Engineer: The target is an archaeal NUDIX domain-containing protein: MISSEKYKDILEEIPICCVDLLIHEGKKILLIKRNEEPEKNKWALIGGRIHKKESLINAVKRKAFEEIGCEIEIEKFLGVYETVFDKGSFEDLKTGIHTINMTYLARLKNPKEEIKVDSTSSEYKWFNKIEKNIAIAVQKVIKDSKILD

The starting design is an 80-residue minibinder: MSEEERRERDAEKVEAELRRNLDKMEFFLERAKDDGNRERYRSLAEFMEEFFEKKRRHMEEYGLDTGLIDRLIEIAREIR

Modelled complex:
């Protein structure tokens, strides 16, 4: 287990591997509204960092549980995306943060189940179109997926 | 900051994470009491039990209290 202080040092020096989930039902997609930086108050994908020795599939399942309390069914791998944020945008990092995001398309295994967001997000919303308050990097993922076409 | 202070700060972050997970697992346990829902949550509970057991091992090696993670594991087993 790595202390949070050591983890911040690592964030300063290397890009961090993450997973992201684009969850959809038909022609609508599920996003969460962030309570924390980076991109506070923007709509974003469910996701986060991969743990050492954790498979990509287990990481996406874990993040779905942690952030919305739901089981998901993975449909396909959408690709690798990256996010770069300047210094001061996250946890007082002096060099900013750089993430490499393995991004998957998924569905809720039980689409009528109640979604329970955790405290790192203020709410969730189903979108049937791209709106300007969706994070720019997320808009690219949505467009590439063609779900809302 | 001393090593003891860093460990205490890390313990607080882990505790907050586990309490959020506990809220979700208790939500699922309540839902699983309905006969129609138990099967839906069995595979999720099995997955999360495995994850919590791995996390427990790391927490114990790091010297953190395991009371909350033990409760999470118990709930996962109860849903199964």

How does it sit?

Analyst: Two binder helices lie across the target. Binder Met25, Phe28, Leu44 and Met48 gather around target Phe65, while charged residues reach toward target Glu113, Glu114 and Asp118. All structures and outcomes here are computed, with no experiment behind them.

Engineer: Binder Phe47, in the second helix, lies against target Asn58, Lys61 and Arg62. Does F47W enhance binding?

Analyst: No, predicted binding is diminished, and the mutant has no reliable pose. The larger indole may not fit among those side chains.

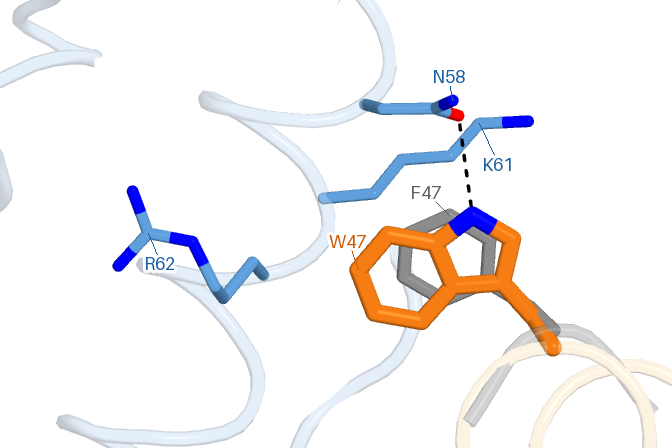
F47W beside target Asn58, Lys61 and Arg62, with the old side chain gray, the new one orange and target residues blue. Dashes in these pictures mark polar contacts in a single prediction; the text follows the consensus of the predictions, so the two can differ.

Engineer: Arg31, in the first helix, forms salt bridges with target Glu113 and Glu114. Is R31K a help, a hindrance or neither?

Analyst: Neither, by prediction. Lysine pairs only with Glu114, but keeping the positive charge seems to suffice.

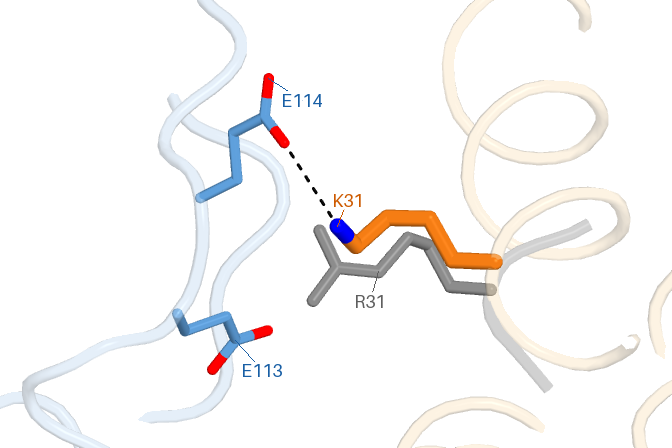
R31K with target Glu113 and Glu114.

Engineer: Asp10 touches target Ser3 and hydrogen-bonds to Ser4, while binder Phe52 grazes target Phe65. How would D10N/F52Y fare?

Analyst: Likely worse than the incumbent, still the starting design. No dependable pose emerges. Neutralizing Asp10 could weaken its hydrogen bonds, but the two mutations can't be separated here.

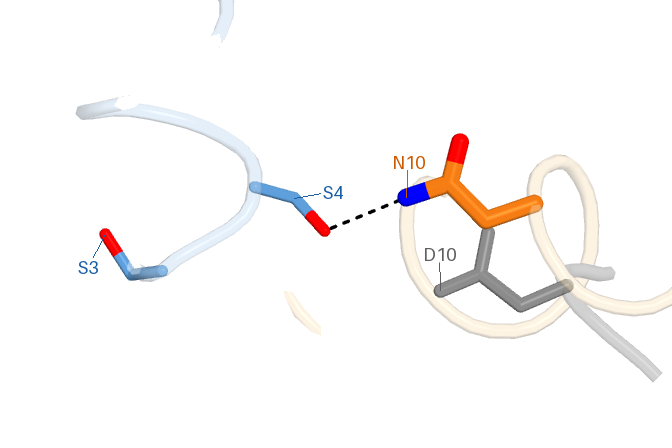
D10N with target Ser3 and Ser4.

Engineer: Asp34, in the first helix, has no lasting target contact. Is binding enhanced by D34R?

Analyst: Yes, it is predicted to be, and this becomes the incumbent. Arg34 forms a salt bridge with target Glu114. Binder Arg31 gives up that bridge and hydrogen-bonds to the backbone of target Gly69 and Glu114, while binder Phe28 leaves Gly69. A positive charge probably suits this acidic loop better than a negative one.

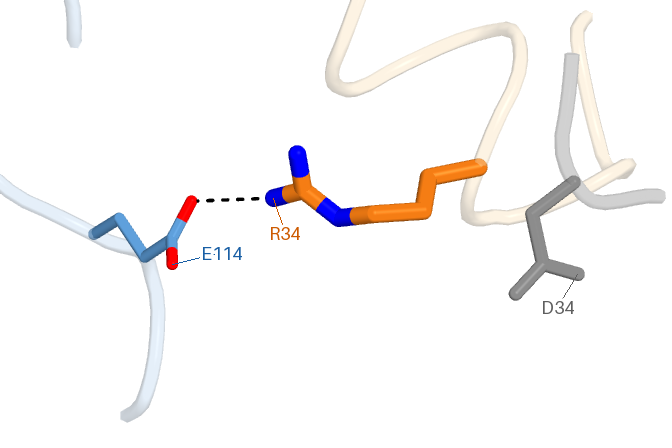
D34R with target Glu114.

Engineer: Val14, in the same helix, rests on target Met1. What's your verdict on V14L?

Analyst: No real change is expected, so the incumbent stays. Leucine touches the same methionine, and its extra carbon apparently adds little.

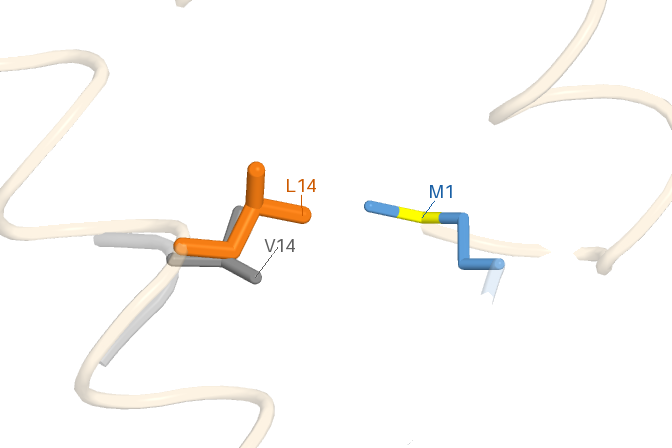
V14L with target Met1.

Engineer: Lys13 touches and hydrogen-bonds to target Ser4, and Arg34 pairs with target Glu114. Were the binder to carry K13Y/R34E, how would it do?

Analyst: Likely far worse, with no trustworthy pose. Binder Glu34 would face a like charge, which fits the earlier gain from replacing aspartate, though Tyr13 may also contribute.

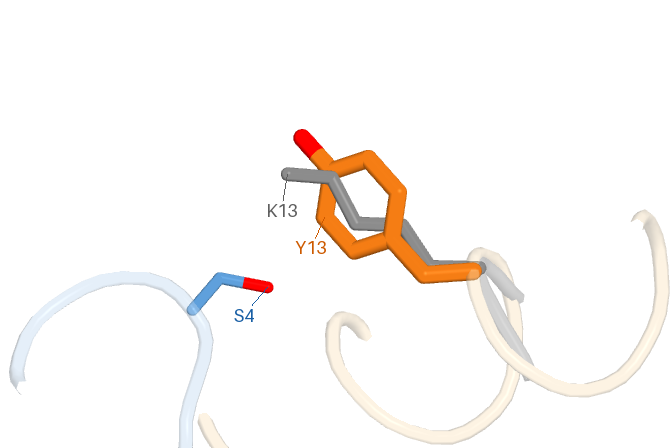
K13Y, laid onto the earlier design's pose, with target Ser4.

Engineer: Lys24, in the first helix, lies along target Phe65, Gly69 and Lys116 and hydrogen-bonds to the backbone of Glu66 and Lys116. Does K24E enhance binding?

Analyst: No, predicted binding is greatly diminished, and the pose becomes uncertain. Glutamate cannot donate hydrogen bonds to backbone carbonyls, and the acidic surroundings probably repel it.

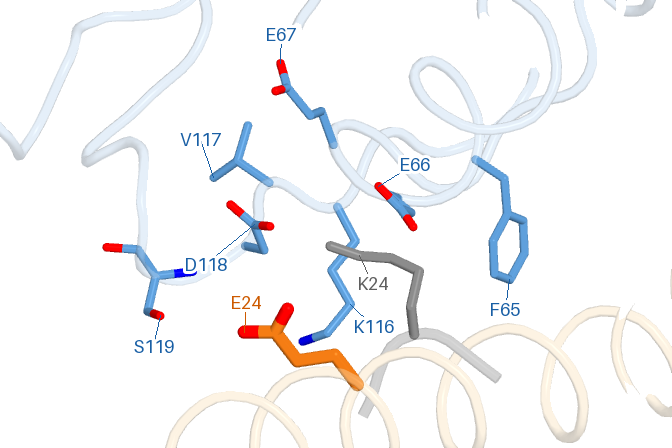
K24E, laid onto the earlier design's pose, with target Phe65, Glu66, Glu67 and Lys116 through Ser119.

Engineer: One turn along, Phe28 contacts target Phe65. Is F28V a help or a hindrance?

Analyst: A large predicted help, and the new incumbent. Valine touches both Phe65 and Gly69. Binder Phe27 gains target Ile115, binder Ser43 hydrogen-bonds to target Lys109, and binder Phe52 settles on Phe65, although Lys24 loses its packing against target Lys116. The bulky ring may have been keeping the helices from seating closely.

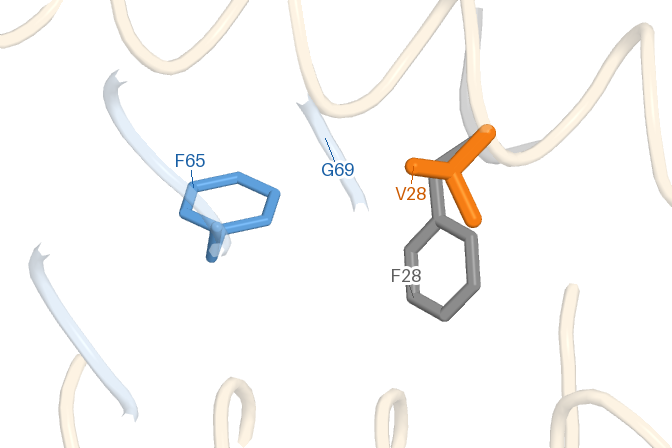
F28V with target Phe65 and Gly69.

Engineer: With Phe52, in the second helix, now against target Phe65, how would F52Y fare alone?

Analyst: Likely on par with the incumbent, which stays. Tyrosine only brushes Phe65, and binder Val14 loses target Met1. The hydroxyl seems tolerated, making D10N the likelier cause of the earlier pair's decline, though the background has changed.

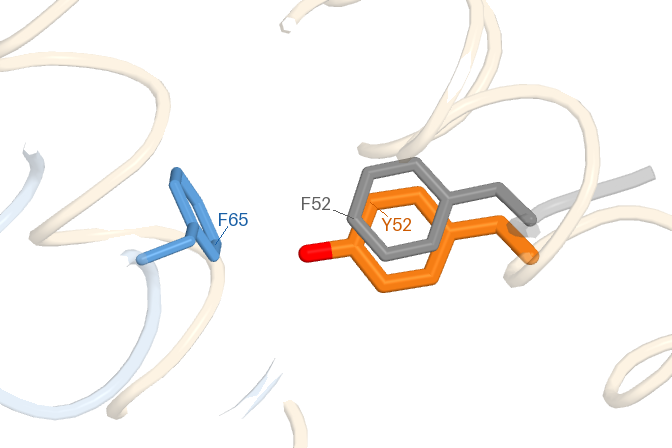
F52Y with target Phe65.

Engineer: Arg31 pairs with target Glu113 and bonds to the Gly69 and Glu114 backbone. Binder His58, in the second helix, touches target Met1 and bonds to its backbone. Does R31K/H58E enhance binding?

Analyst: Yes, predicted binding improves, and both mutations carry forward. Lys31 keeps arginine's contacts, Glu58 makes no steady ones, and target Gly69 now touches binder Phe27 instead of Val28. These contacts don't explain the gain. R31K was neutral in the starting design, but neither mutation is isolated in this one.

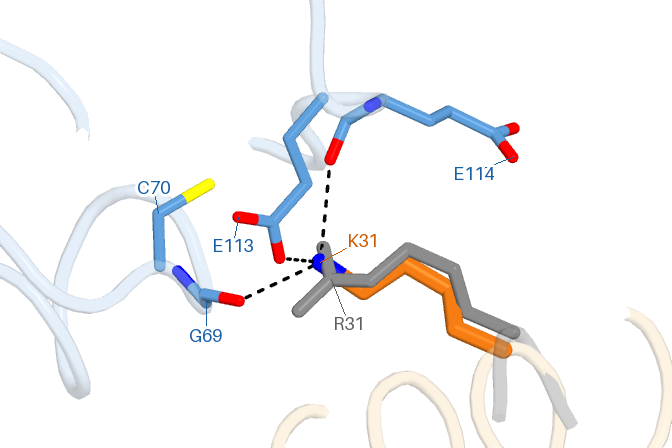
R31K with target Gly69, Cys70, Glu113 and Glu114.

Engineer: Leu44, in the second helix, sits against target Phe65 and Glu71. Your verdict on L44R?

Analyst: A severe predicted hindrance. Arginine keeps those contacts, bonds to the target's Gly69 backbone and pairs with Glu113. However, binder Phe27 and Lys31 lose Gly69, and binder Asp23 loses its salt bridge with target Lys116. The long, charged side chain probably displaces neighbours from a site better filled by leucine.

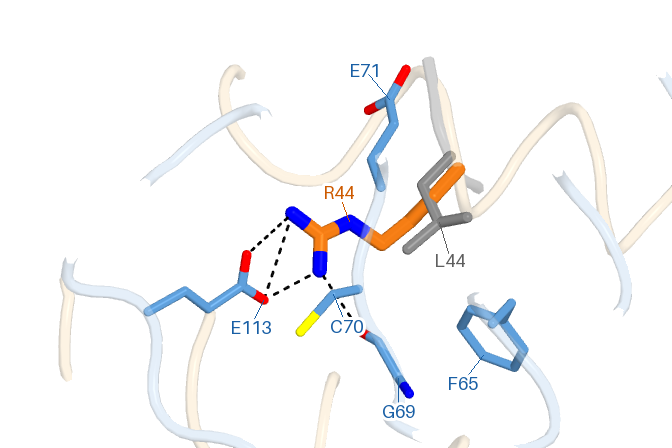
L44R with target Phe65, Gly69, Cys70, Glu71 and Glu113.

Engineer: Lys24 touches target Phe65, Gly69 and Asp118 and bonds to the Glu66 and Lys116 backbone, while Val28 contacts Phe65. How would K24R/V28A compare with the incumbent?

Analyst: Likely far worse, and no convincing pose appears. Arginine may be too broad for lysine's niche, alanine may leave a gap beside Phe65, or both.

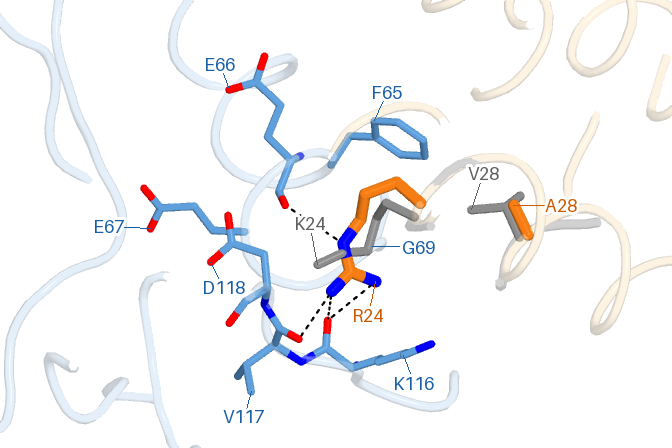
K24R/V28A with target Phe65, Glu66, Glu67, Gly69 and Lys116 through Asp118.

Engineer: Phe51, in the second helix, leans on target His51 and Arg62. Is binding enhanced by F51Y?

Analyst: Yes, in the prediction, making this the incumbent. Tyrosine keeps the same partners. Its hydroxyl might suit these polar surroundings, but no new contact accounts for the improvement.

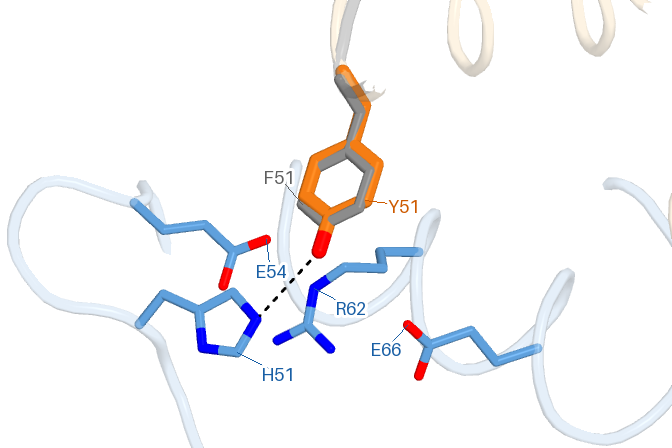
F51Y with target His51, Glu54, Arg62 and Glu66.

Engineer: Ser43, in that helix, hydrogen-bonds to target Glu71 and Lys109. Does S43K help or hinder?

Analyst: It is expected to hinder. Those bonds disappear, and the new lysine sits near the like charge of Lys109. Distant gains, binder Arg6 on target Glu5 and binder Met59 on target Met1, apparently don't compensate.

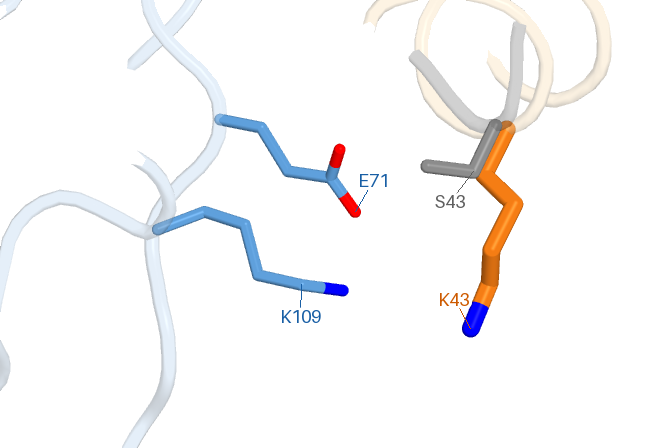
S43K with target Glu71 and Lys109.

Engineer: Phe27, in the first helix, covers target Gly69, Glu114, Ile115 and Lys116. How would the binder fare with F27S?

Analyst: Likely far worse. Serine reaches only Lys116. Binder Lys24 gains a salt bridge with target Asp118 but loses its Lys116 backbone bond, Val28 leaves target Phe65, and Lys31 stops packing against target Glu113. The broad ring probably steadies this whole stretch.

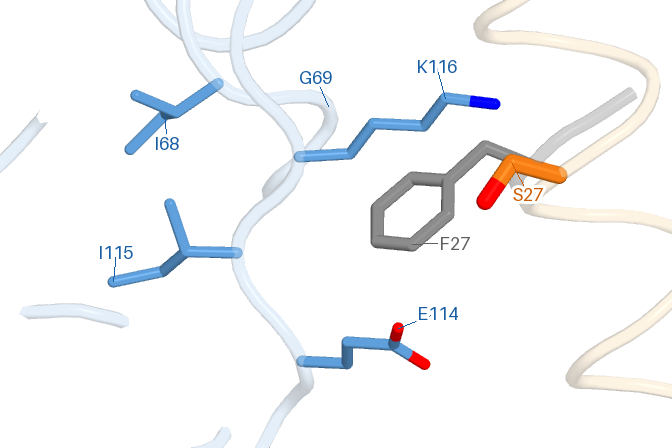
F27S with target Ile68, Gly69, Glu114, Ile115 and Lys116.

Engineer: Also in the first helix, Glu17 sits near the like charge of target Glu66, and Met25 touches target Phe65. Does E17M/M25F enhance binding?

Analyst: No, predicted binding falls sharply, leaving no reliable pose. Any relief from repulsion seems outweighed, but this pair alone can't show which mutation is responsible.

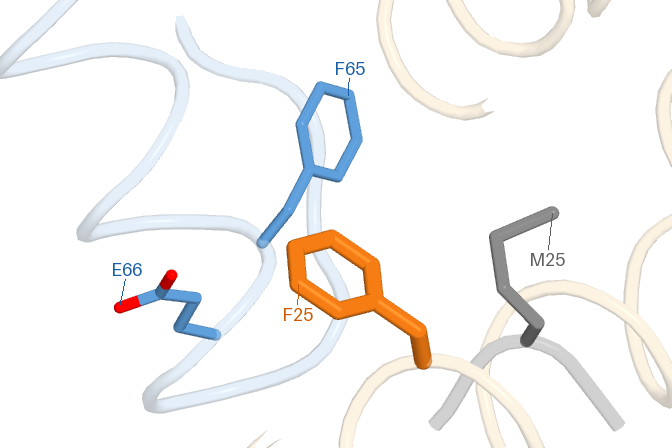
M25F with target Phe65 and Glu66.

Engineer: And your verdict on M25F by itself, changing just that contact with Phe65?

Analyst: A large predicted hindrance, so it could explain the pair's result without E17M. Phe25 still touches target Phe65, but binder Phe52 loses it, and binder Phe27 loses target Gly69. A rigid ring probably crowds a space that flexible methionine fits.

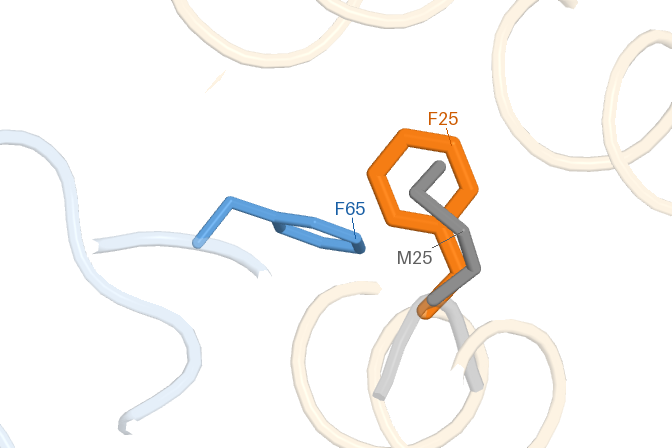
M25F with target Phe65.

Engineer: Phe52 rests on target Phe65 in the incumbent. Were the binder to carry F52M, how would it fare?

Analyst: Likely far worse, with no dependable pose. Since tyrosine was tolerated, the position seems to need an aromatic ring, perhaps to support the binder's own core as well.

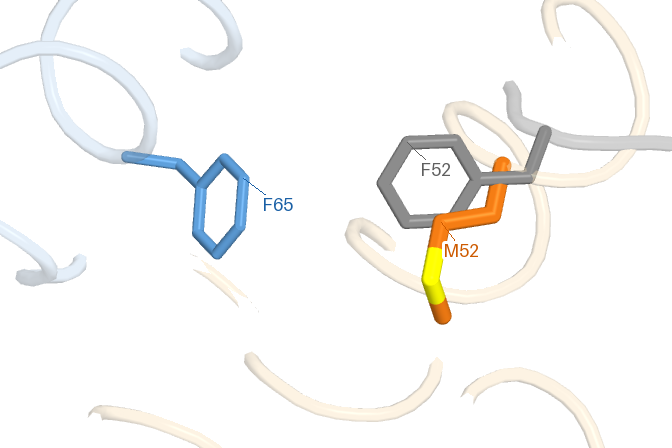
F52M, laid onto the earlier design's pose, with target Phe65.

Engineer: Which design comes out best overall?

Analyst: The one carrying F28V/R31K/D34R/F51Y/H58E, whose interface is confidently modelled and whose predicted binding is far better than at the start: MSEEERRERDAEKVEAELRRNLDKMEFVLEKAKRDGNRERYRSLAEFMEEYFEKKRREMEEYGLDTGLIDRLIEIAREIR

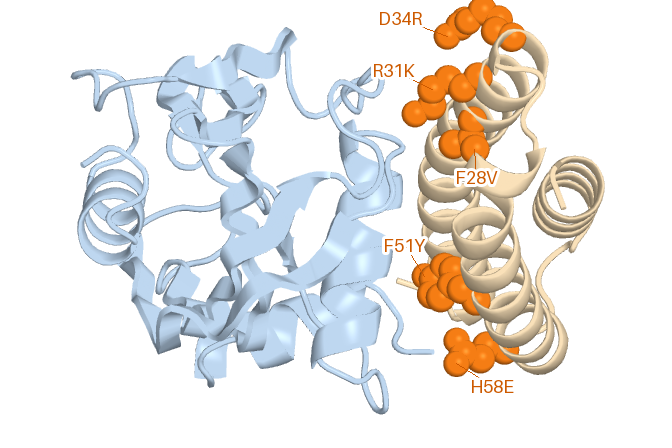
The whole final complex, with the target pale blue, the binder pale orange and side chains that differ from the start as orange spheres.

Engineer: So what does this target want from a binder?

Analyst: The predictions favor a closely fitted hydrophobic cluster around target Phe65: binder Met25, a compact Val28, Leu44 and an aromatic residue at 52, alongside the untested Met48. Binder Phe27 covers target Gly69 and the Glu114 to Lys116 loop. Lysine at 24 supplies hydrogen bonds to the target backbone, and positive residues at 31 and 34 meet target Glu113 and Glu114. Toward the edges, they favor binder Phe47 and Tyr51 beside target Arg62, a small hydrogen-bonding Ser43 and, less certainly, Asp10 at target Ser4.

They disfavor phenylalanine at binder positions 25 and 28, tryptophan at 47, loss of the ring at 27 or 52, acids at 24 or 34, and long positive side chains at 43 or 44, even where one offers a new salt bridge.